The target was an antitoxin Xre/MbcA/ParS-like toxin-binding domain-containing protein from Pseudomonadota.

Target sequence: MSALTTKDVAQRLHRYDLDELIDRGAQIFGDKERFFQWMLNSQDTFNGIRPIDILDSEDGKEELIDTLTVLENAHQYG

Starting antibody Fv, numbered sequentially along each chain: VH: QVQLQQSGPELVRPGVSVKISCKGSGYSFRFNNIHWVKQSHAESLEWIGVISPYNGEKNYNQKFKDKATMTVDISSSTAYLELARLTSEDSAIYYCARSPLLVPIIQYWGQGTLVTVSS VL: DIVMTQTPKFLLVSAGDKVTITCKASQSVSNYLTWYQQKPGQSPKLLIYYASVRAAGVPDRFTGSGYGTDFTFTISTVQAEDLAVYFCQQIYSDVFTFGGGTKVEIK

In silico complex, binder last:
Amino acid sequence: MSALTTKDVAQRLHRYDLDELIDRGAQIFGDKERFFQWMLNSQDTFNGIRPIDILDSEDGKEELIDTLTVLENAHQYG
Amino acid sequence: QVQLQQSGPELVRPGVSVKISCKGSGYSFRFNNIHWVKQSHAESLEWIGVISPYNGEKNYNQKFKDKATMTVDISSSTAYLELARLTSEDSAIYYCARSPLLVPIIQYWGQGTLVTVSS
Amino acid sequence: DIVMTQTPKFLLVSAGDKVTITCKASQSVSNYLTWYQQKPGQSPKLLIYYASVRAAGVPDRFTGSGYGTDFTFTISTVQAEDLAVYFCQQIYSDVFTFGGGTKVEIK
Repeated sequence: MSALTTKDVAQRLHRYDLDELIDRGAQIFGDKERFFQWMLNSQDTFNGIRPIDILDSEDGKEELIDTLTVLENAHQYG
Repeated sequence: QVQLQQSGPELVRPGVSVKISCKGSGYSFRFNNIHWVKQSHAESLEWIGVISPYNGEKNYNQKFKDKATMTVDISSSTAYLELARLTSEDSAIYYCARSPLLVPIIQYWGQGTLVTVSS
Repeated sequence: DIVMTQTPKFLLVSAGDKVTITCKASQSVSNYLTWYQQKPGQSPKLLIYYASVRAAGVPDRFTGSGYGTDFTFTISTVQAEDLAVYFCQQIYSDVFTFGGGTKVEIK
């Protein structure tokens, strides 16, 4: 019953004091909804982990921030 | 600061096994994947596979699935590579390396472990 | 497996020369291509990821470009400390594969 939605992504980012990532993610992925979908989907076929899953800890928040920086750099230079 | 420290060199006889360790420090061990890479000489790097400490999932290069076993111990922040039934073709430097949990970019490498299989 | 063909195998150059190294993939790997430097007696070091993005602390003289199957790595003005073997690696498929390496020596 408790499947996460894009509204849940926004609420969870706010809860963790990460609201500033919404604009960064929108810039990287084209819009806010695409960023939220990226947060909800596994990025690696072997381990099945979604970006949203790791936000329960300070280390996971840092990892998300670092990951967005990596993707941001790739986006800017193609 | 960020460090992957591997166990020391191994000199072994053919037919035995060896277990190499790779201890992480200065970063979040469970939020980084560990890759293993074989270097048989200066121009030969081969990817063995990847293991995720986050959930224990693994992906092996098919070439190595009967040779190599990857494990992790989260409590000691250590990854292991076990090489079975060694032959002279297994003589190489073996590296551990880490990538972020969410992207496959290998950013940091251990110092390497020399394995020599003598006849 | 995706085969990465790296050329040339060896370069002997003078300090200040431009170095160009090519990797060709047997099938498209999009921009999922990394470049590493391995100095004598050292571990590989990440230089370039996603074909063209310099890793933190990597000098501007190192650049990468390409998409799909054809990738180029360049050192604009090679320096003595750039003596190393350089490798490409694709990270597109579930089995990562390396190029055969390019040894760069400075005369």

Every structure here was computed, and every effect on binding was inferred from those models rather than measured.

## Round 1: heavy-chain F31N

With heavy-chain F31N, predicted binding weakened sharply. In the starting design, which was the current lead, this CDR-H1 phenylalanine lay against the target's I54, D59, G60 and E63. With asparagine, the antibody could no longer be placed reliably on the target. A small polar amide was probably a poor substitute for a broad, nonpolar ring.

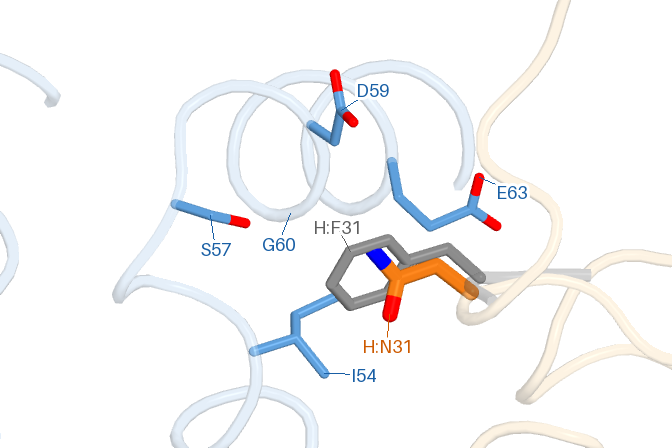
Heavy-chain F31N, laid onto the earlier design's pose near target I54, D59, G60 and E63, with the old side chain gray, the new one orange and target residues blue. Dashes in these pictures mark polar contacts in a single prediction; the text goes by what most predictions agree on, which may be fewer bonds.

## Round 2: heavy-chain F31R

When heavy-chain F31R was modeled, the complex was severely destabilized. You might have expected arginine to pair with the target's acidic D59 and E63, but again no dependable binding arrangement emerged. Together, the two substitutions suggested that this spot needed hydrophobic packing more than a complementary charge.

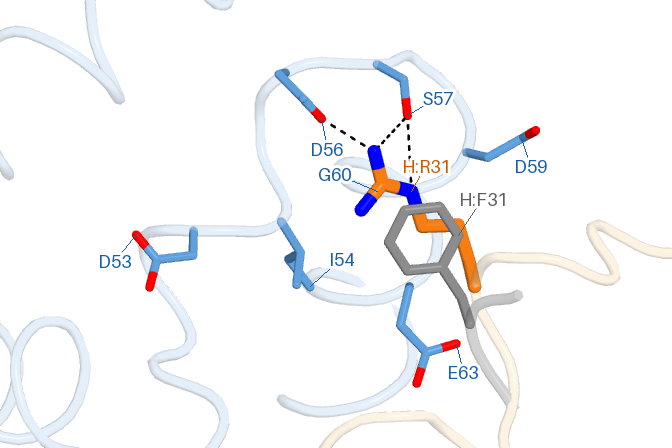
Heavy-chain F31R, with target residues including I54, D59, G60 and E63.

## Round 3: heavy-chain E57L

The prediction classed heavy-chain E57L as affinity-reducing. The glutamate, in CDR-H2, had touched both F46 and N47 in a target loop, whereas leucine reached only N47. So a greasier side chain did not bring better contact with the aromatic ring, perhaps because its branched shape fitted poorly. The starting design remained the lead.

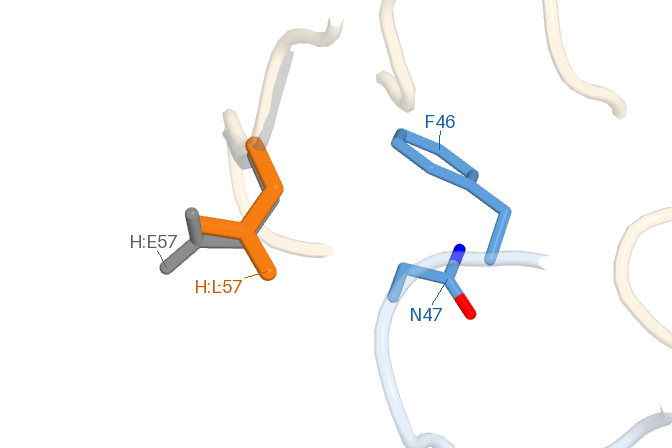
Heavy-chain E57L beside target F46 and N47.

## Round 4: heavy-chain V50Y/N55Y/L101D

Introduced together, heavy-chain V50Y/N55Y/L101D were a major setback for predicted binding. In CDR-H2, V50 had rested on the target's F46 and N55 had hydrogen-bonded to the backbone of N47, while L101 in CDR-H3 had met the target's I49. The mutant had no trustworthy placement. Two bulky rings could have crowded the target loop, and aspartate put charge at a hydrophobic contact, but we could not separate these effects.

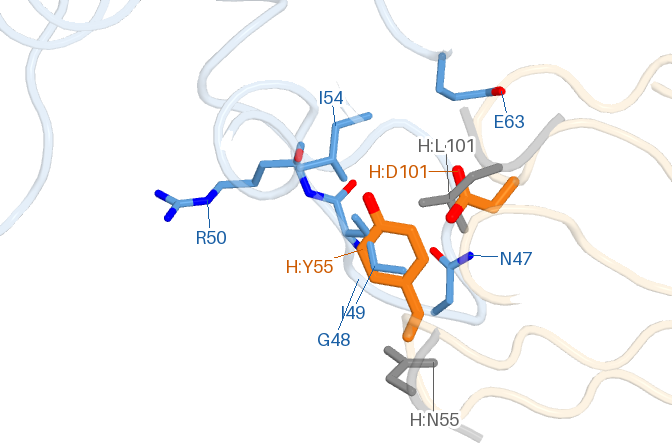
Heavy-chain L101D and N55Y, laid onto the earlier design's pose near target N47, I49, I54 and E63.

## Round 5: heavy-chain I51R/L102Q/V103Y

For heavy-chain I51R/L102Q/V103Y, computed binding deteriorated badly versus the current lead. I51 had only grazed the target's F46. The CDR-H3 pair had done more, with L102 against target P51, I54 and T67, and V103 against L71. All three aliphatic side chains became more polar at once, and the model found no convincing complex, so the blame could not yet be assigned.

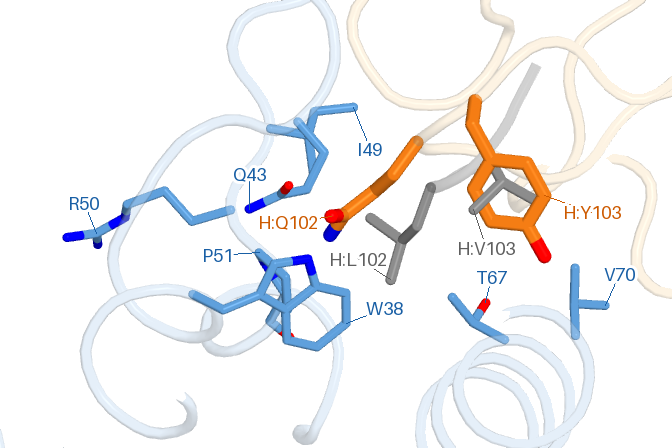
Heavy-chain L102Q and V103Y, laid onto the earlier design's pose near target I49, P51, T67 and V70.

## Round 6: heavy-chain L102Q

The verdict on heavy-chain L102Q alone was a large predicted setback. This one mutation was enough to leave the docking uncertain, although that did not clear its two companions from the previous round. Glutamine is close to leucine in size, so the likely problem was burying a polar amide against the target's P51 and I54.

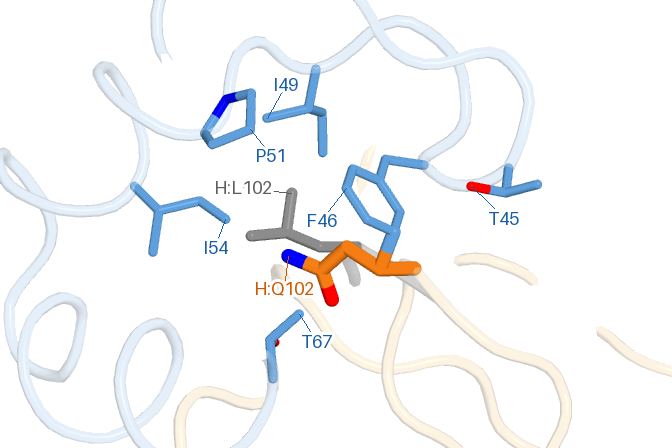
Heavy-chain L102Q, with target residues including I49, P51, I54 and T67.

## Round 7: heavy-chain S52L

With heavy-chain S52L, binding was predicted to weaken. The small CDR-H2 serine had sat against the target's F46, and leucine met N47 instead. Notice what happened around it. Heavy-chain L101 gained a backbone hydrogen bond to N47, but N55 lost its bond to that residue, and E57 let go of both F46 and N47. The extra bulk seemed to unsettle a close fit, and the mutation was dropped.

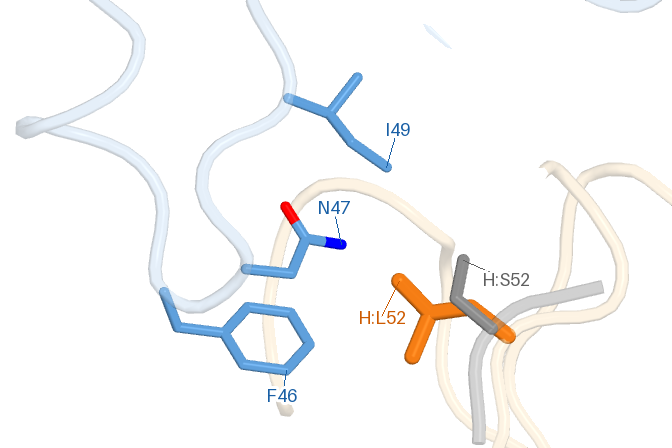
Heavy-chain S52L near target F46, N47 and I49.

## Round 8: heavy-chain P100L/L102F

When heavy-chain P100L/L102F was modeled, the complex was stabilized. In CDR-H3, proline had hardly reached the target's E63, while leucine lay against both E63 and V70. At position 102, phenylalanine kept P51 and I54, gave up T67, and added Q43, I49 and R50.

Nearby, heavy-chain L101 picked up target E63, S52 touched N47, and R30 hydrogen-bonded to S57. Larger hydrophobic side chains plausibly filled this surface better, though neither mutation was isolated. Both were carried forward in the new lead.

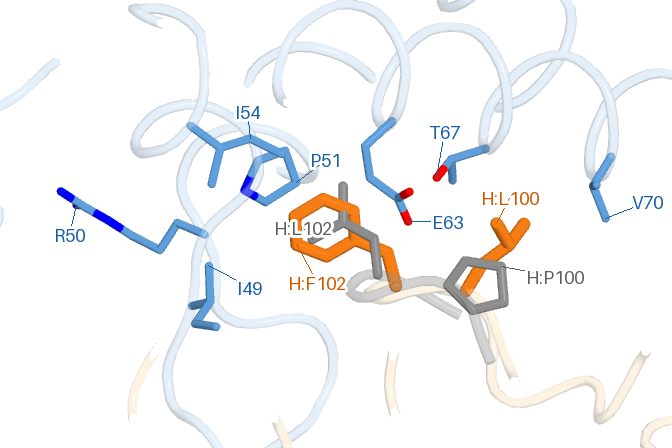
Heavy-chain L102F and P100L among target I49, R50, P51, I54, E63 and V70.

## Round 9: heavy-chain K58Q/L100Y, light-chain V53L

Heavy-chain K58Q/L100Y with light-chain V53L fell into the affinity-reducing class in the prediction. Heavy-chain position 58 only brushed the target's F46, before and after. Tyrosine at 100 kept V70 but traded E63 for D66. In CDR-L2, leucine at 53 kept the target's A74 but traded N73 for Y77. These larger residues shifted their contacts along the target helix without an evident gain, and the lead was unchanged.

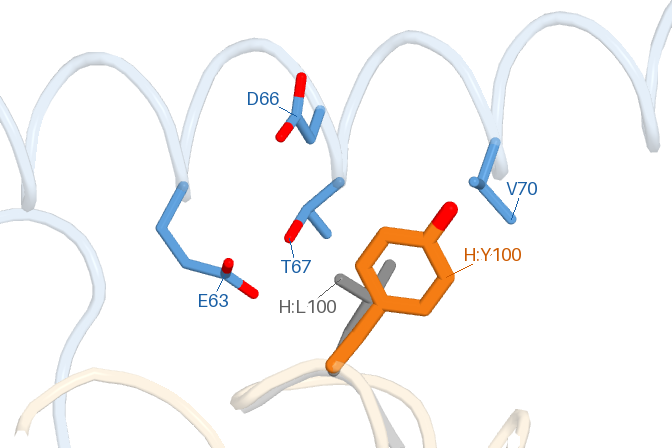
Heavy-chain L100Y near target E63, D66, T67 and V70.

## Round 10: heavy-chain N33K

Introduced into the current lead, heavy-chain N33K was a setback for modeled binding. The CDR-H1 asparagine had skimmed the target's D44, F46 and N47, and lysine made a hydrogen bond to the backbone of T45. However, heavy-chain V50 and S52 both lost F46, and N55 lost its contact with I49. The new bond apparently cost more in packing than it returned.

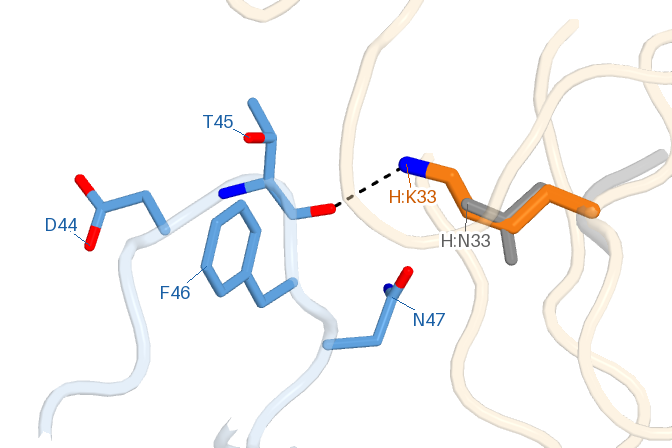
Heavy-chain N33K beside target D44, T45, F46 and N47.

## Round 11: heavy-chain N32R/E57A, light-chain S52R

For heavy-chain N32R/E57A with light-chain S52R, predicted binding improved over the current lead. Heavy-chain N32 had made only slight contact with the target's E63, but arginine lay against it and formed salt bridges to both E63 and D66, a natural match for that acidic helix face. Alanine at 57 kept F46 and N47, so that contact did not need a long side chain. Light-chain position 52, previously without a steady partner, now hydrogen-bonded to the backbone of target Y77.

Heavy-chain Y54 also gained contact with target I54, while R30 lost its links to S57 and D59, and F31 lost E63. The credit belonged to the three mutations as a set, and all entered the new lead.

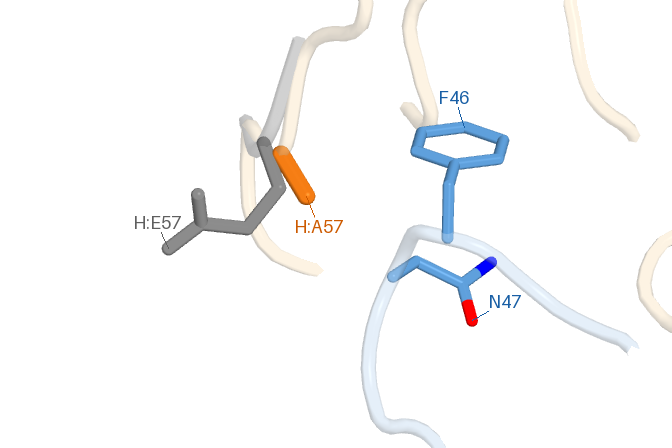
Heavy-chain E57A beside target F46 and N47.

## Round 12: light-chain V53A

Light-chain V53A came out as a predicted improvement. Valine had by now been touching the target's N73, A74 and Y77, and alanine retained only the last two. So why would less side chain help? Look at its neighbors. Light-chain Y49 gained a hydrogen bond to the backbone of target V70 and contact with A74, and the backbone of light-chain R54 bonded to N73. Trimming the valine probably let the loop settle closer to the helix. This design became the lead.

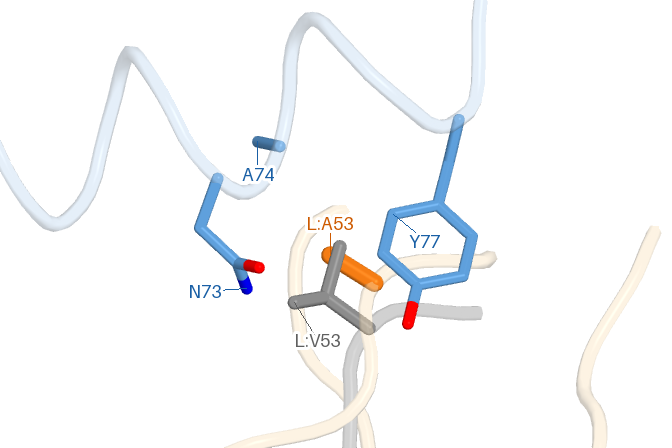
Light-chain V53A against target N73, A74 and Y77.

## Round 13: heavy-chain S28G/V50P

With heavy-chain S28G/V50P, computed binding held steady. Glycine in CDR-H1 gave up the serine's hydrogen bond and most of its contact with target D59, while proline stayed on F46 as valine had. Heavy-chain F31 regained target E63, but R32 lost its salt bridge there and L100 lost its contact. The S28 bond looked dispensable in this pairing, and the lead stayed as it was.

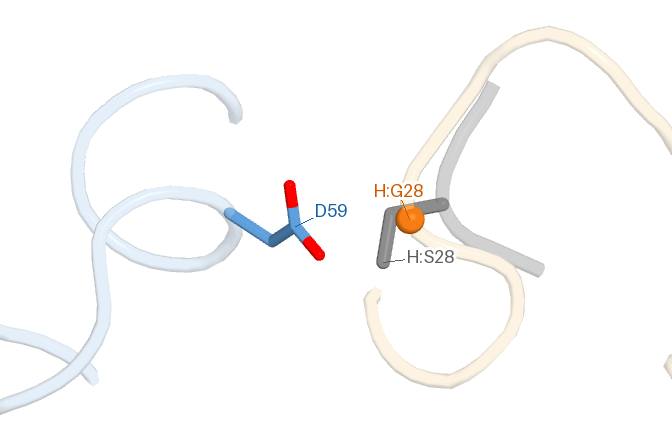
Heavy-chain S28G near target D59.

## Round 14: heavy-chain L100Y, light-chain A53I

When heavy-chain L100Y was modeled with light-chain A53I, the complex was destabilized. Tyrosine kept the target's D66 and V70 but lost E63, and heavy-chain V103 came away from T67. Isoleucine exchanged target Y77 for N73, and light-chain Y49 lost the V70 bond and A74 contact it had gained with alanine at 53. That fitted the idea that position 53 should be small. Still, both L100Y variants also enlarged that residue, so the tyrosine's own effect remained unknown.

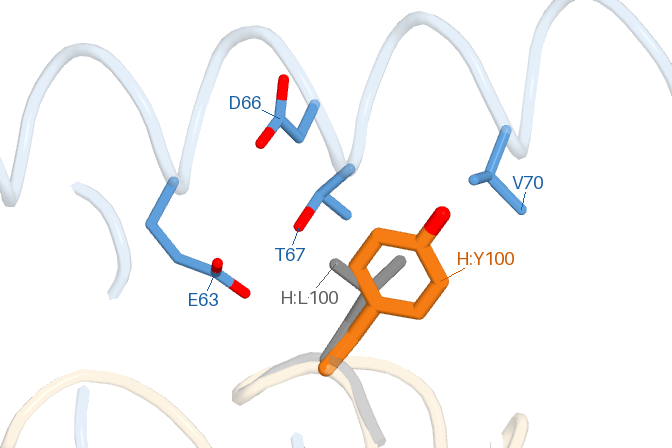
Heavy-chain L100Y, with target E63, D66, T67 and V70.

## Round 15: heavy-chain V103L

The prediction classed heavy-chain V103L as affinity-neutral. In the current lead, valine touched the target's T67, and leucine extended that to V70 and L71. The added hydrophobic contact looked attractive, and the contacts did not explain why it brought no gain. Valine was retained.

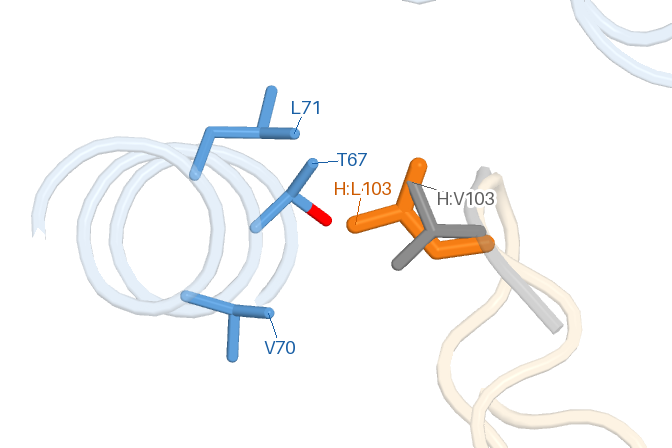
Heavy-chain V103L against target T67, V70 and L71.

## Round 16: heavy-chain L101G

Introduced on its own, heavy-chain L101G was a severe setback for predicted binding. Leucine had spanned the target's I49, I54 and E63, with a backbone hydrogen bond to E63 as well. With glycine, the model could not settle on a credible complex. Removing the side chain likely emptied a hydrophobic site and may also have loosened CDR-H3.

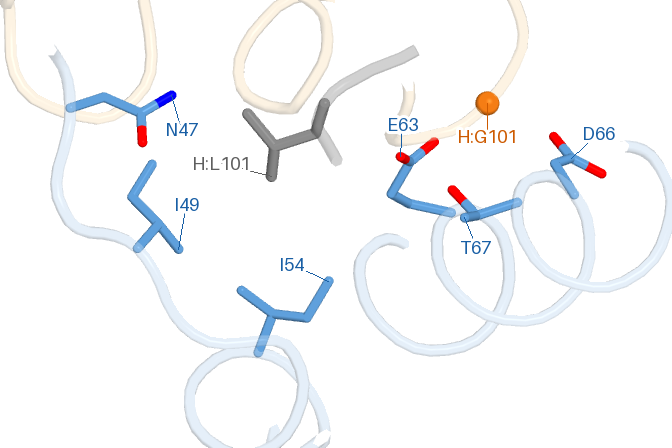
Heavy-chain L101G, laid onto the earlier design's pose near target I49, I54 and E63.

## Round 17: heavy-chain S52E, light-chain Y49I

For heavy-chain S52E with light-chain Y49I, modeled binding deteriorated versus the current lead. Glutamate stayed on the target's F46 and bonded to its backbone, and heavy-chain R30 recovered S57 and D59. Against that, heavy-chain Y54 lost target I54, and N55 lost both I49 and its bond to N47, a bond that S52L had also broken.

Light-chain Y49, a framework residue, had lain along target V70 and A74 and hydrogen-bonded to V70 and N73. Isoleucine, shorter and without a hydroxyl, scarcely reached the helix. Either mutation could have been responsible.

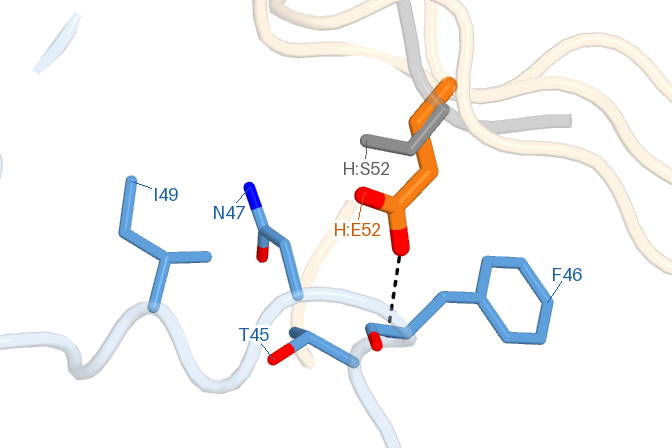
Heavy-chain S52E near target T45, F46, N47 and I49.

## Round 18: heavy-chain S28D/Y54F

Heavy-chain S28D/Y54F amounted to a neutral change in predicted binding. Aspartate still touched the target's D59, but replaced a hydrogen bond with two negative charges close together. Phenylalanine met target I49 and I54 just as tyrosine had, suggesting that the ring mattered more than the hydroxyl. Neither mutation was kept.

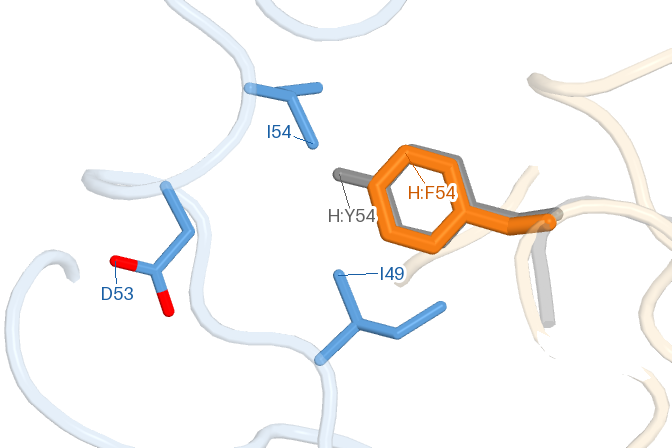
Heavy-chain Y54F near target I49, D53 and I54.

## The design and its target

The best design came from round 12, combining heavy-chain N32R/E57A/P100L/L102F with light-chain S52R/V53A. Its predicted binding was far better than that of the starting design, and its interface was modeled with confidence.

Final sequence: VH: QVQLQQSGPELVRPGVSVKISCKGSGYSFRFRNIHWVKQSHAESLEWIGVISPYNGAKNYNQKFKDKATMTVDISSSTAYLELARLTSEDSAIYYCARSLLFVPIIQYWGQGTLVTVSS VL: DIVMTQTPKFLLVSAGDKVTITCKASQSVSNYLTWYQQKPGQSPKLLIYYARARAAGVPDRFTGSGYGTDFTFTISTVQAEDLAVYFCQQIYSDVFTFGGGTKVEIK

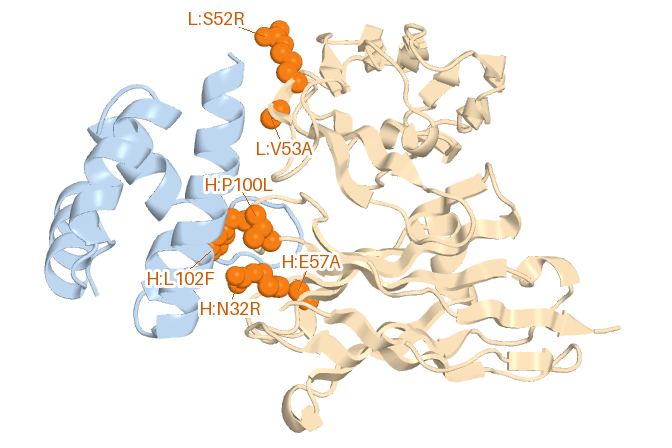
The whole final complex, with the target pale blue, the binder pale orange and the side chains that differ from the start as orange spheres.

So what did this target want? Above all, the predictions favored hydrophobic cover over its I49, P51 and I54, supplied by heavy-chain F31, L101 and F102, with an aromatic ring at heavy-chain 54. Beside that patch, they favored a combination that included heavy-chain L100 on target V70 and heavy-chain R32 pairing with E63 and D66.

Around the target's F46 and N47, the models preferred compact side chains at heavy-chain 50, 52 and 57, leaving N55 its backbone hydrogen bond. Along the helix from V70 to Y77, they favored alanine at light-chain 53, which appeared to make room for light-chain Y49 and R54, with light-chain R52 reaching Y77.

The predictions argued against polar replacements at heavy-chain 31 or 102, glycine at 101, and added bulk at heavy-chain 33 and 52 or light-chain 53. A new contact was a poor bargain when it came at the expense of the surrounding fit.